The target is the tRNA threonylcarbamoyladenosine biosynthesis protein TsaB: MSTLLALDTATEACSVALLHDGKVTSHYEVIPRLHAQKLLPMIQQLLADAGTTLQAVDAIAFGRGPGAFTGVRIAIGVVQGLAFALERPVLPVSNLAVLAQRALREHGATQVAAAIDARMDEVYWGCYRETAGEMRLVGAEAVLPPESAALPADADGEWFGAGTGWGYGERIAVSLSGQDAGMLPHAEDLLTLARFAWERGEAIVADEAQPVYLRDKVATPKAR

The starting design is an 87-residue minibinder: NKLDKSLERAEEKLKEVTESMNLLQEVIDKIEEKIEKEDKDSDKYKKLKEVLKFLKELFEVLEDIKPKLIAFIVKLEQKKEEEEKKQ

Predicted structure:
Amino acid sequence: MSTLLALDTATEACSVALLHDGKVTSHYEVIPRLHAQKLLPMIQQLLADAGTTLQAVDAIAFGRGPGAFTGVRIAIGVVQGLAFALERPVLPVSNLAVLAQRALREHGATQVAAAIDARMDEVYWGCYRETAGEMRLVGAEAVLPPESAALPADADGEWFGAGTGWGYGERIAVSLSGQDAGMLPHAEDLLTLARFAWERGEAIVADEAQPVYLRDKVATPKAR
Amino acid sequence: NKLDKSLERAEEKLKEVTESMNLLQEVIDKIEEKIEKEDKDSDKYKKLKEVLKFLKELFEVLEDIKPKLIAFIVKLEQKKEEEEKKQ
Repeated sequence: MSTLLALDTATEACSVALLHDGKVTSHYEVIPRLHAQKLLPMIQQLLADAGTTLQAVDAIAFGRGPGAFTGVRIAIGVVQGLAFALERPVLPVSNLAVLAQRALREHGATQVAAAIDARMDEVYWGCYRETAGEMRLVGAEAVLPPESAALPADADGEWFGAGTGWGYGERIAVSLSGQDAGMLPHAEDLLTLARFAWERGEAIVADEAQPVYLRDKVATPKAR
Repeated sequence: NKLDKSLERAEEKLKEVTESMNLLQEVIDKIEEKIEKEDKDSDKYKKLKEVLKFLKELFEVLEDIKPKLIAFIVKLEQKKEEEEKKQ
């Protein structure tokens, strides 16, 4: 049986999850601006609770974005450091996919429009459909004004809105069966997606881990 | 009571910060060993150096926090002693 460690710091939530001996355990805290202090202790506690060590971990999964710049950088730096030290591969997972997977787990939503507030009147956007327990992207991830967000052209059935991007409200002109604008990515759902990727042999070497910011070519104004 | 809970939370956070610094140092040491063995012209060497720089910056953040947290705990302990003397 494989042992997988998952961690996510791309939003105000800091969370870790472990698959070990067929059991899933996790810790999740909403701790804005405290990720640097909390991530490593949360990993150590998670391993202790599971009765195992970092040496048992076969691969390390992480939220590669989109999300908050500082938070995604923390996740990637820690993951690369651990993976280099342990000589283990990594599993990057989209934070939009993690939201969709969480909505599947918590609400039974099989079609999810995931949105993360990207600041500056934009959202990170992705639409997902369930296939055999895995939320899979339909189309492409995007960063766009709320007014430009749309469901897939062949969008039949009910769609659930997940994530902080839904705080833009009616500016996202999309019909939903329900929404949770307070939903943040959770490492338990990251772990679920990572397990599917691991089983498909999609793990990569640690030096190839890269963030996905979707706006990485746009300069941030300094004067503000 | 309220002070007892605040002291417990602060002490737990100090333990968390200390344990993080220890783990981070172990990781830093391992990365430095790998850099010593790596070809300086390789993409992997450049990536290891970048990761090392980040980990050292993270370590410095924790180094800054630790003495402030200790000072806060001392302040809470002093408040607790003052309240106990009033009883």

The site is a mostly helical face of TsaB. At one end lie the target's A36, Q37, L40 and P41, and at the other its F84, A85 and E87. Between them runs a helix whose glycines, G77 and G81, leave room for incoming side chains. The minibinder lays two helices across this face, using mainly nonpolar residues.

All structures and binding outcomes here come from computation, and none has been measured. Each candidate is compared with the parent sequence, meaning the leading design at that point.

## Candidate 1: V61Y

V61Y, on the binder's second helix, is predicted to boost binding. The valine only grazes the target's A36, whereas the tyrosine rests against A36 and Q37 and forms a hydrogen bond to Q37. A longer side chain with a polar tip seems to suit a spot where a small nonpolar residue sits beside an amide. This candidate becomes the parent sequence.

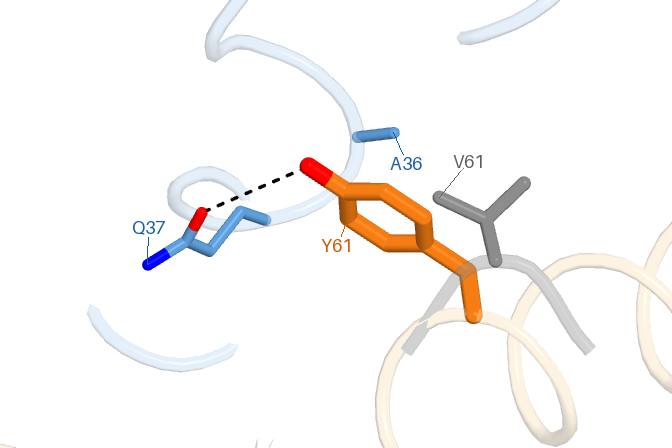
V61Y near the target's A36 and Q37, with the old side chain in gray, the new one in orange and target residues in blue. Only one of the repeated predictions is pictured each time, with dashes for its possible hydrogen bonds; the description keeps to bonds found in a majority of the models.

## Candidate 2: K13E

With K13E, on the first helix, the design is expected to be a weaker binder. The lysine makes only glancing contact with the target's Q37, and the glutamate variant cannot be placed reliably on the target. Charge reversal may be the trouble, but the contacts do not show why. K13 stays.

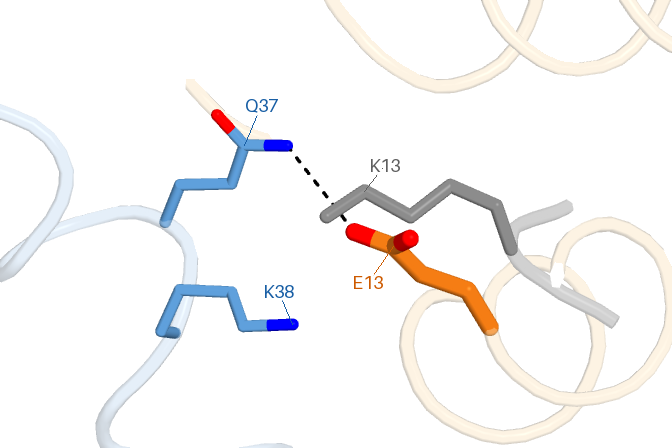
K13E beside the target's Q37 and K38.

## Candidate 3: V51A

V51A leaves predicted binding about the same. On the second helix, the valine lies against the target's Q80 and F84, while the smaller alanine reaches only F84. The binder's I31 meanwhile gains contact with the target's G81, which may offset the loss. The parent sequence keeps its valine.

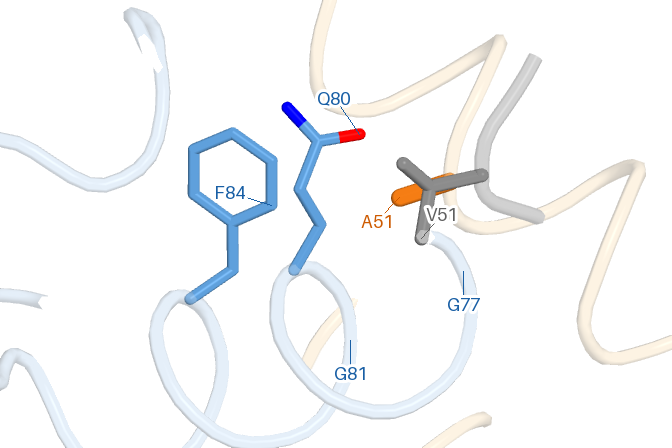
V51A with the target's G77, Q80, G81 and F84.

## Candidate 4: K44R

K44R is predicted to stabilize the complex. The lysine, on the second helix, just brushes the target's F84 and D207. Arginine settles against F84 and forms a salt bridge with D207. Its flat, positively charged guanidinium group can both lie along a ring and pair with a carboxylate, which probably explains the gain. R44 is carried forward.

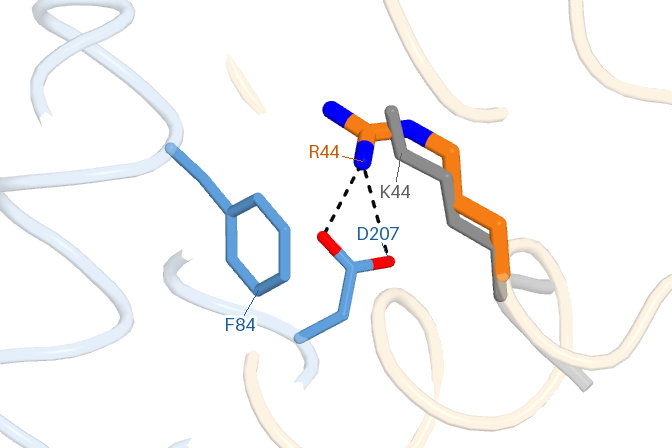
K44R next to the target's F84 and D207.

## Candidate 5: K13D + S20L + L58E

The modelled interaction gets much weaker with K13D + S20L + L58E. In the parent sequence, K13 skims the target's Q37, S20 touches its P41, and L58, on the second helix, meets its A36. The variant has no dependable pose to compare.

Each substitution is a plausible culprit. Aspartate repeats the charge reversal of candidate 2, leucine adds bulk where a small serine fits, and glutamate brings a charge to a nonpolar contact. Their effects cannot be separated, and none is kept.

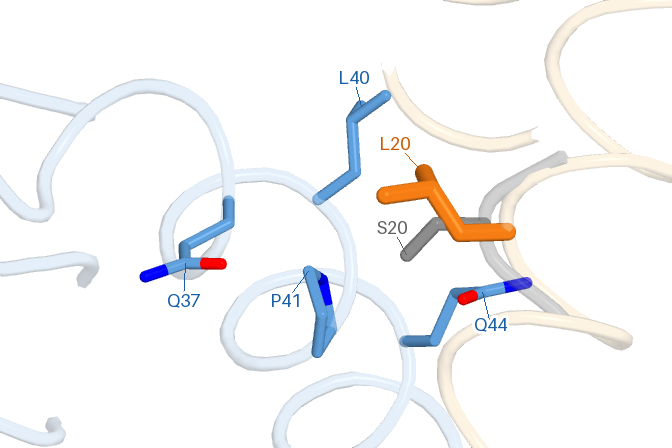
S20L, with the variant laid onto the earlier design's pose, near the target's Q37, L40, P41 and Q44.

## Candidate 6: R44I

R44I is predicted to diminish binding sharply. Isoleucine still touches the target's F84 and D207, and the binder's K47 now meets D207 too, but the salt bridge from position 44 is gone. Both lysine and arginine fare better here, suggesting that a long, positive side chain suits the acidic neighbor better than a branched hydrocarbon does. The arginine remains.

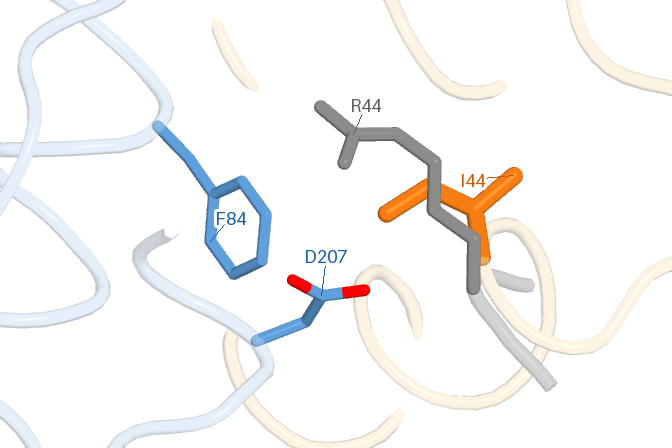
R44I alongside the target's F84 and D207.

## Candidate 7: E16D

E16D, on the first helix, is expected to make a stronger binder. Glutamate forms a salt bridge with the target's K38 and touches P41. The shorter aspartate keeps the bridge and lies against K38 itself, leaving P41.

Nearby contacts shift as well. The binder's S20 gains a hydrogen bond to the backbone of the target's A36, and V17 and S20 take over from Y61 and I65 in packing against the target's Q37. The shorter acid may let the first helix seat more snugly. D16 joins the parent sequence.

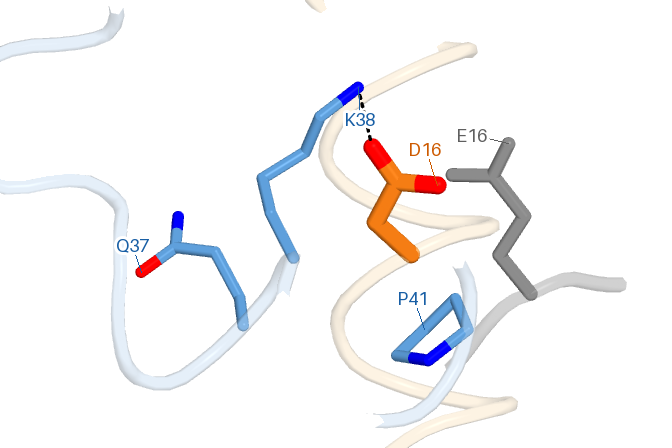
E16D with the target's Q37, K38 and P41.

## Candidate 8: I31V

The modelled interaction is essentially unchanged by I31V. This first-helix position trades contact with the target's F84 and A85 for contact with G81, and the binder's K34 also stops touching F84 and A85. Either branched nonpolar residue appears acceptable, and I31 is retained.

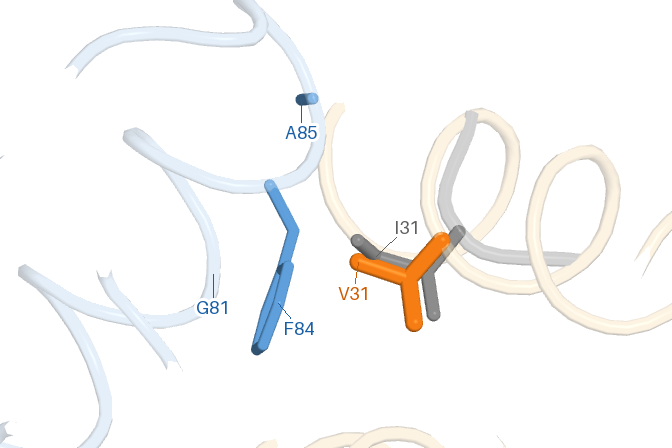
I31V among the target's G81, F84 and A85.

## Candidate 9: V17T

For V17T, on the first helix, the prediction is a boost in binding. Valine sits against the target's Q37, which threonine only brushes. The binder's I65 regains contact with Q37, while its E57 loses a salt bridge to the target's R73. These contacts do not readily explain the gain, although a hydroxyl may be more comfortable than a methyl beside a polar glutamine. T17 is carried forward.

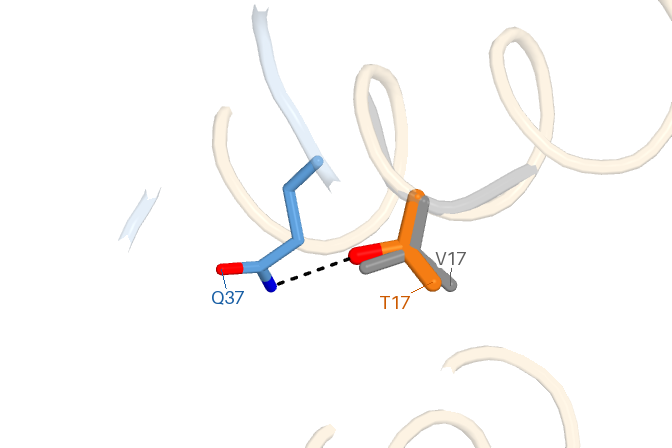
V17T beside the target's Q37.

## Candidate 10: K30I + F54W + I65Q

Together, K30I + F54W + I65Q are predicted to destabilize the complex. On the first helix, isoleucine touches the target's A85 just as lysine does. On the second, tryptophan keeps phenylalanine's contacts with the target's R73, I74 and G77 and adds V78, while Q65 largely gives up the contact with the target's Q37.

The binder's S20 also leaves Q37, though its I31, R44 and L55 gain contacts around the target's G81, F84 and A85. Loosening around Q37 could outweigh those additions, but no single substitution can be blamed. The parent sequence stands.

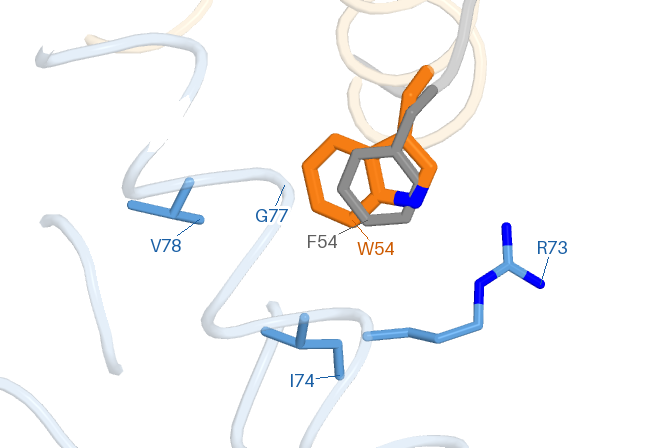
F54W with the target's R73, I74, G77 and V78.

## Candidate 11: L23I

L23I makes no appreciable difference to predicted binding. Leucine and isoleucine both rest against the target's L40 and Q44 from the first helix. They are the same size and similarly nonpolar, and the position of the branch seems unimportant here. L23 stays.

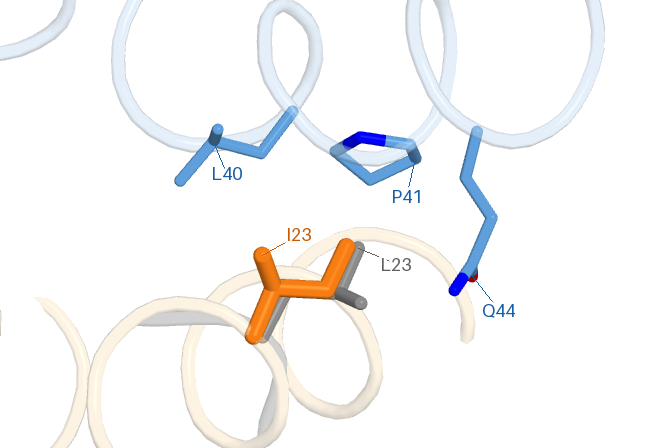
L23I near the target's L40, P41 and Q44.

## Candidate 12: E19L + K47Y + L48G

With E19L + K47Y + L48G, the modelled interaction gets stronger. On the first helix, leucine keeps glutamate's contact with the target's P41 and extends to Q44. On the second, tyrosine keeps lysine's contacts with the target's F84 and D207, adds Q80, and hydrogen bonds to the backbone at A206 and D207. Glycine gives up most of L48's contact with F84.

Around them, the binder's I35 and R44 move against the target's F84, and L23 reaches its P41. The binder's V51 loses F84, L58 slips from A36, and R44 loses its salt bridge to D207, so that bridge is apparently dispensable in this setting. Tyrosine's pairing of a broad ring with a hydroxyl is an attractive explanation, and glycine may make room for the rearrangement, but the credit belongs to the group. All three enter the parent sequence.

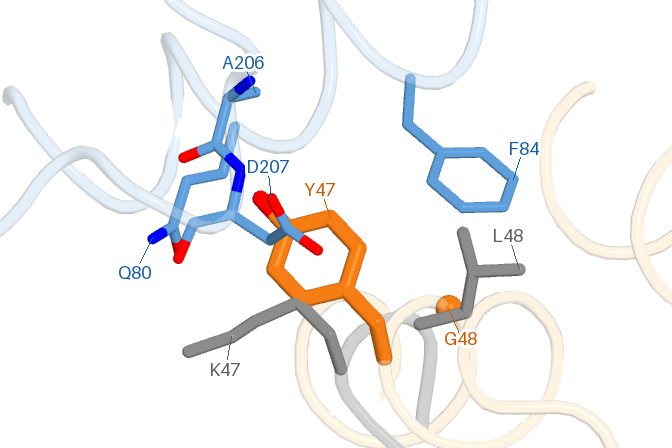
K47Y and L48G by the target's Q80, F84, A206 and D207.

## Candidate 13: V27I + E50A + F54W

Predicted binding holds level with V27I + E50A + F54W. On the first helix, the larger I27 adds the target's L40 and L82 to valine's contact with G81. Position 50, on the second helix, makes no lasting contact in either form, and W54 meets the target's R73, I74 and G77 as phenylalanine does.

The binder's Y47 gains packing against the target's A206, while L23 loses its P41. The extra bulk seems to fit without bringing a net benefit, and the set is not adopted.

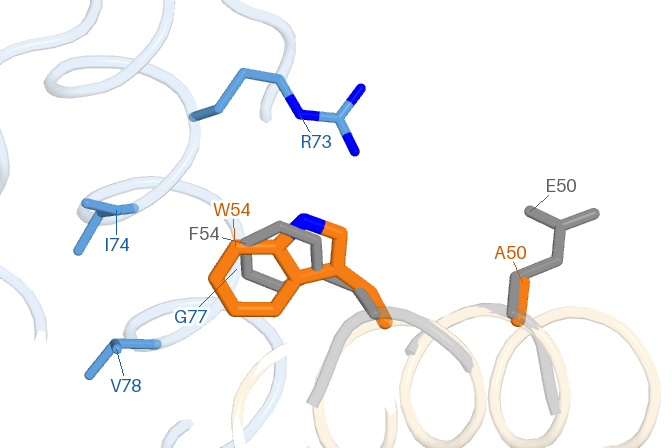
F54W and E50A, shown with the target's R73, I74, G77 and V78.

## Candidate 14: L58Y

L58Y is expected to bind about as well as the parent sequence. Leucine only skims the target's A36 and V78, while tyrosine presses against them and hydrogen bonds to the A36 backbone. However, the binder's S20 shifts its own backbone hydrogen bond from A36 to Q37 and loses its packing with Q37 and P41. The tyrosine appears to gain at the serine's expense, and L58 remains.

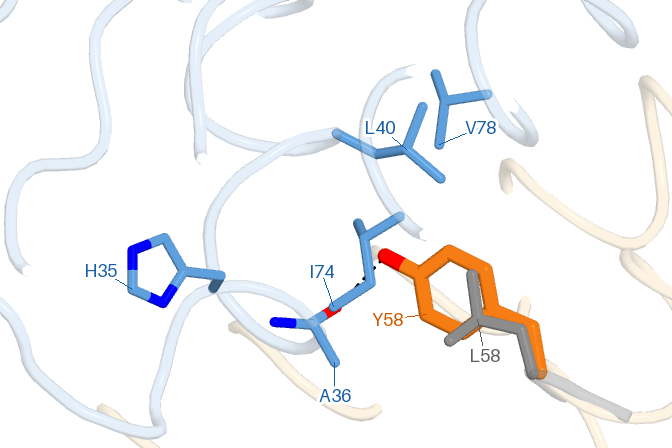
L58Y among the target's H35, A36, L40, I74 and V78.

## Candidate 15: K5R

K5R has a neutral effect on predicted binding. The position lies early in the first helix, where neither side chain stays in touch with the target, and the charge is preserved. The binder's Y47 loses its hydrogen bond to the target's A206 backbone, at no evident cost. K5 is kept.

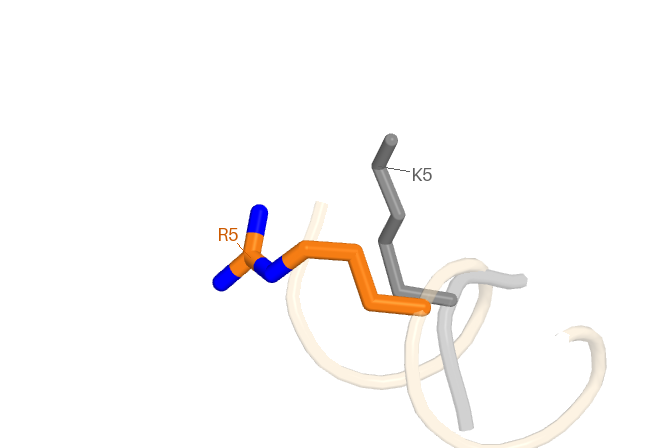
K5R, with no target residue close enough to be drawn.

## Candidate 16: L23I

In the updated parent sequence, L23I again leaves the modelled interaction much as it is. Leucine now touches the target's P41 as well as L40 and Q44, and isoleucine retains only L40 and Q44. That suggests the P41 contact contributes little from this position. The leucine stays.

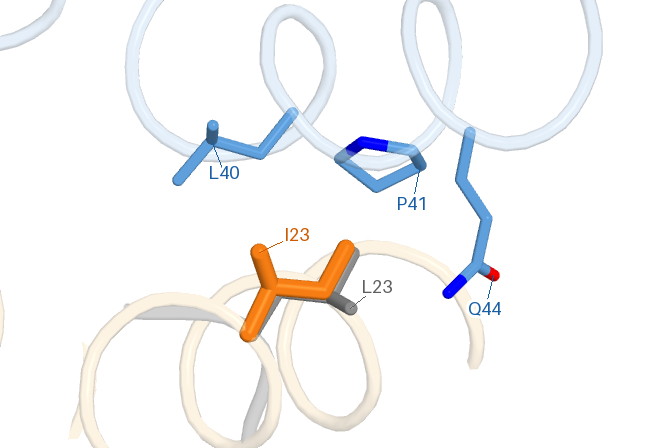
L23I in the updated parent sequence, with the target's L40, P41 and Q44.

## Candidate 17: K34R + Y47W + L58F

K34R + Y47W + L58F is expected to be a weaker binder. On the first helix, arginine preserves lysine's contacts and its salt bridge to the target's E87, adding a hydrogen bond to the A85 backbone. Tryptophan at 47 covers the target's Q80, F84, A206 and D207 but loses tyrosine's backbone hydrogen bonds. F58 firms up contact with the target's A36.

Elsewhere, the binder's S20 gains a hydrogen bond to the target's Q37 backbone, and F54 loses I74. The missing tyrosine hydroxyl is a reasonable suspect, though this candidate does not isolate it. The parent sequence is unchanged.

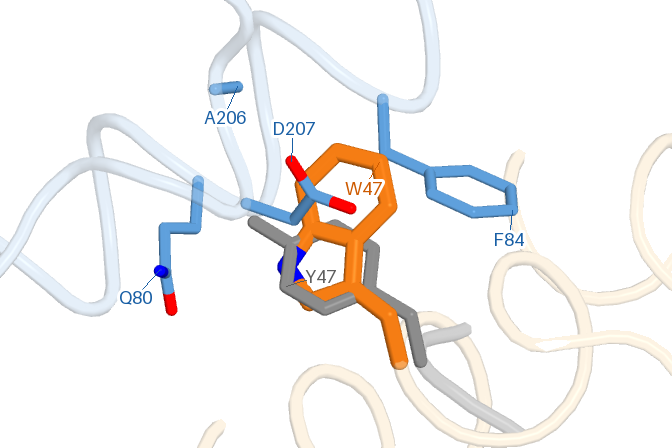
Y47W with the target's Q80, F84, A206 and D207.

## Candidate 18: R9E

With R9E, predicted binding stays about where it is. Neither side chain engages the target consistently from this early part of the first helix. That is probably why a charge reversal is tolerated here, unlike at position 13, a turn nearer the site. R9 is retained.

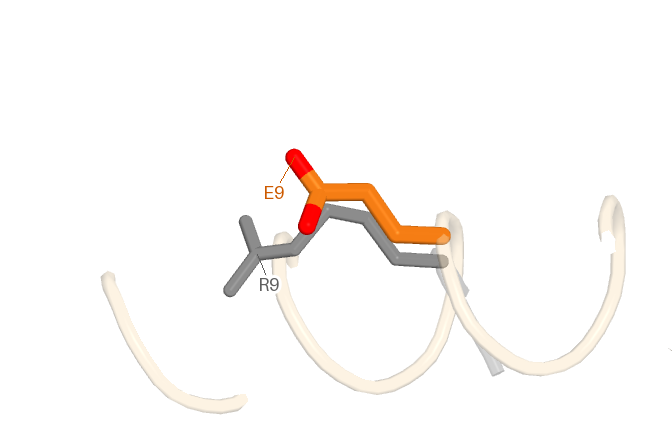
R9E, with no target residue within drawing range.

## The resulting design

The best design overall is candidate 12: NKLDKSLERAEEKLKDTTLSMNLLQEVIDKIEEKIEKEDKDSDRYKYGKEVLKFLKELFEYLEDIKPKLIAFIVKLEQKKEEEEKKQ

It carries E16D + V17T + E19L + K44R + K47Y + L48G + V61Y. It is expected to be a much stronger binder than the starting design, and its interface is modelled with confidence.

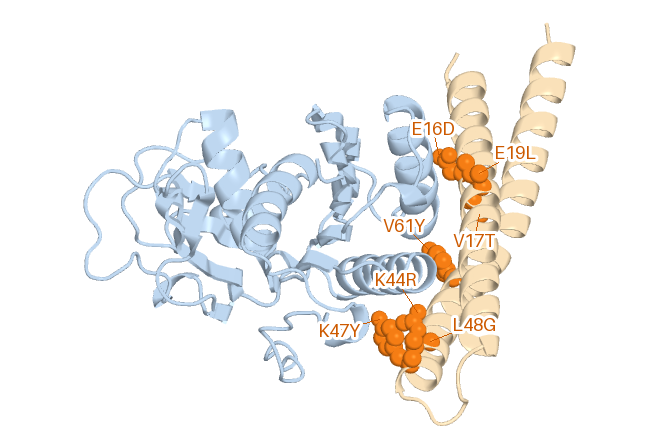
The whole final complex, with the target in pale blue, the binder in pale orange and side chains that differ from the start as orange spheres.

## What TsaB wants from a binder

Around the target's A36 to Q44, the predictions favor compact polar residues alongside nonpolar packing. The binder's D16 pairs with K38, S20 hydrogen bonds to the A36 backbone, and threonine is preferred to valine at 17. Its L19, L23 and L24 cover the target's L40, P41 and Q44, while Y61 and L62 close over A36.

Across the middle, the favored side chains are nonpolar, with the binder's V27 and I31 over G81, V51 by Q80, and F54 against R73, I74 and G77. Modest size changes in this region bring no predicted gain.

At the far end, the binder's I31, K34, I35, R44 and Y47 surround the target's F84, and K34 pairs with E87. The predictions favor arginine at 44, and they favor tyrosine at 47, bonded to the backbone at A206 and D207, in combination with L19 and G48.

They argue against an acid at binder position 13, whose lysine finally rests on the target's L34, and against isoleucine at 44 next to the target's D207. Added bulk at 20, a charge at 58 and loss of the hydroxyl at 47 also call for caution, though each appears only within a group of substitutions.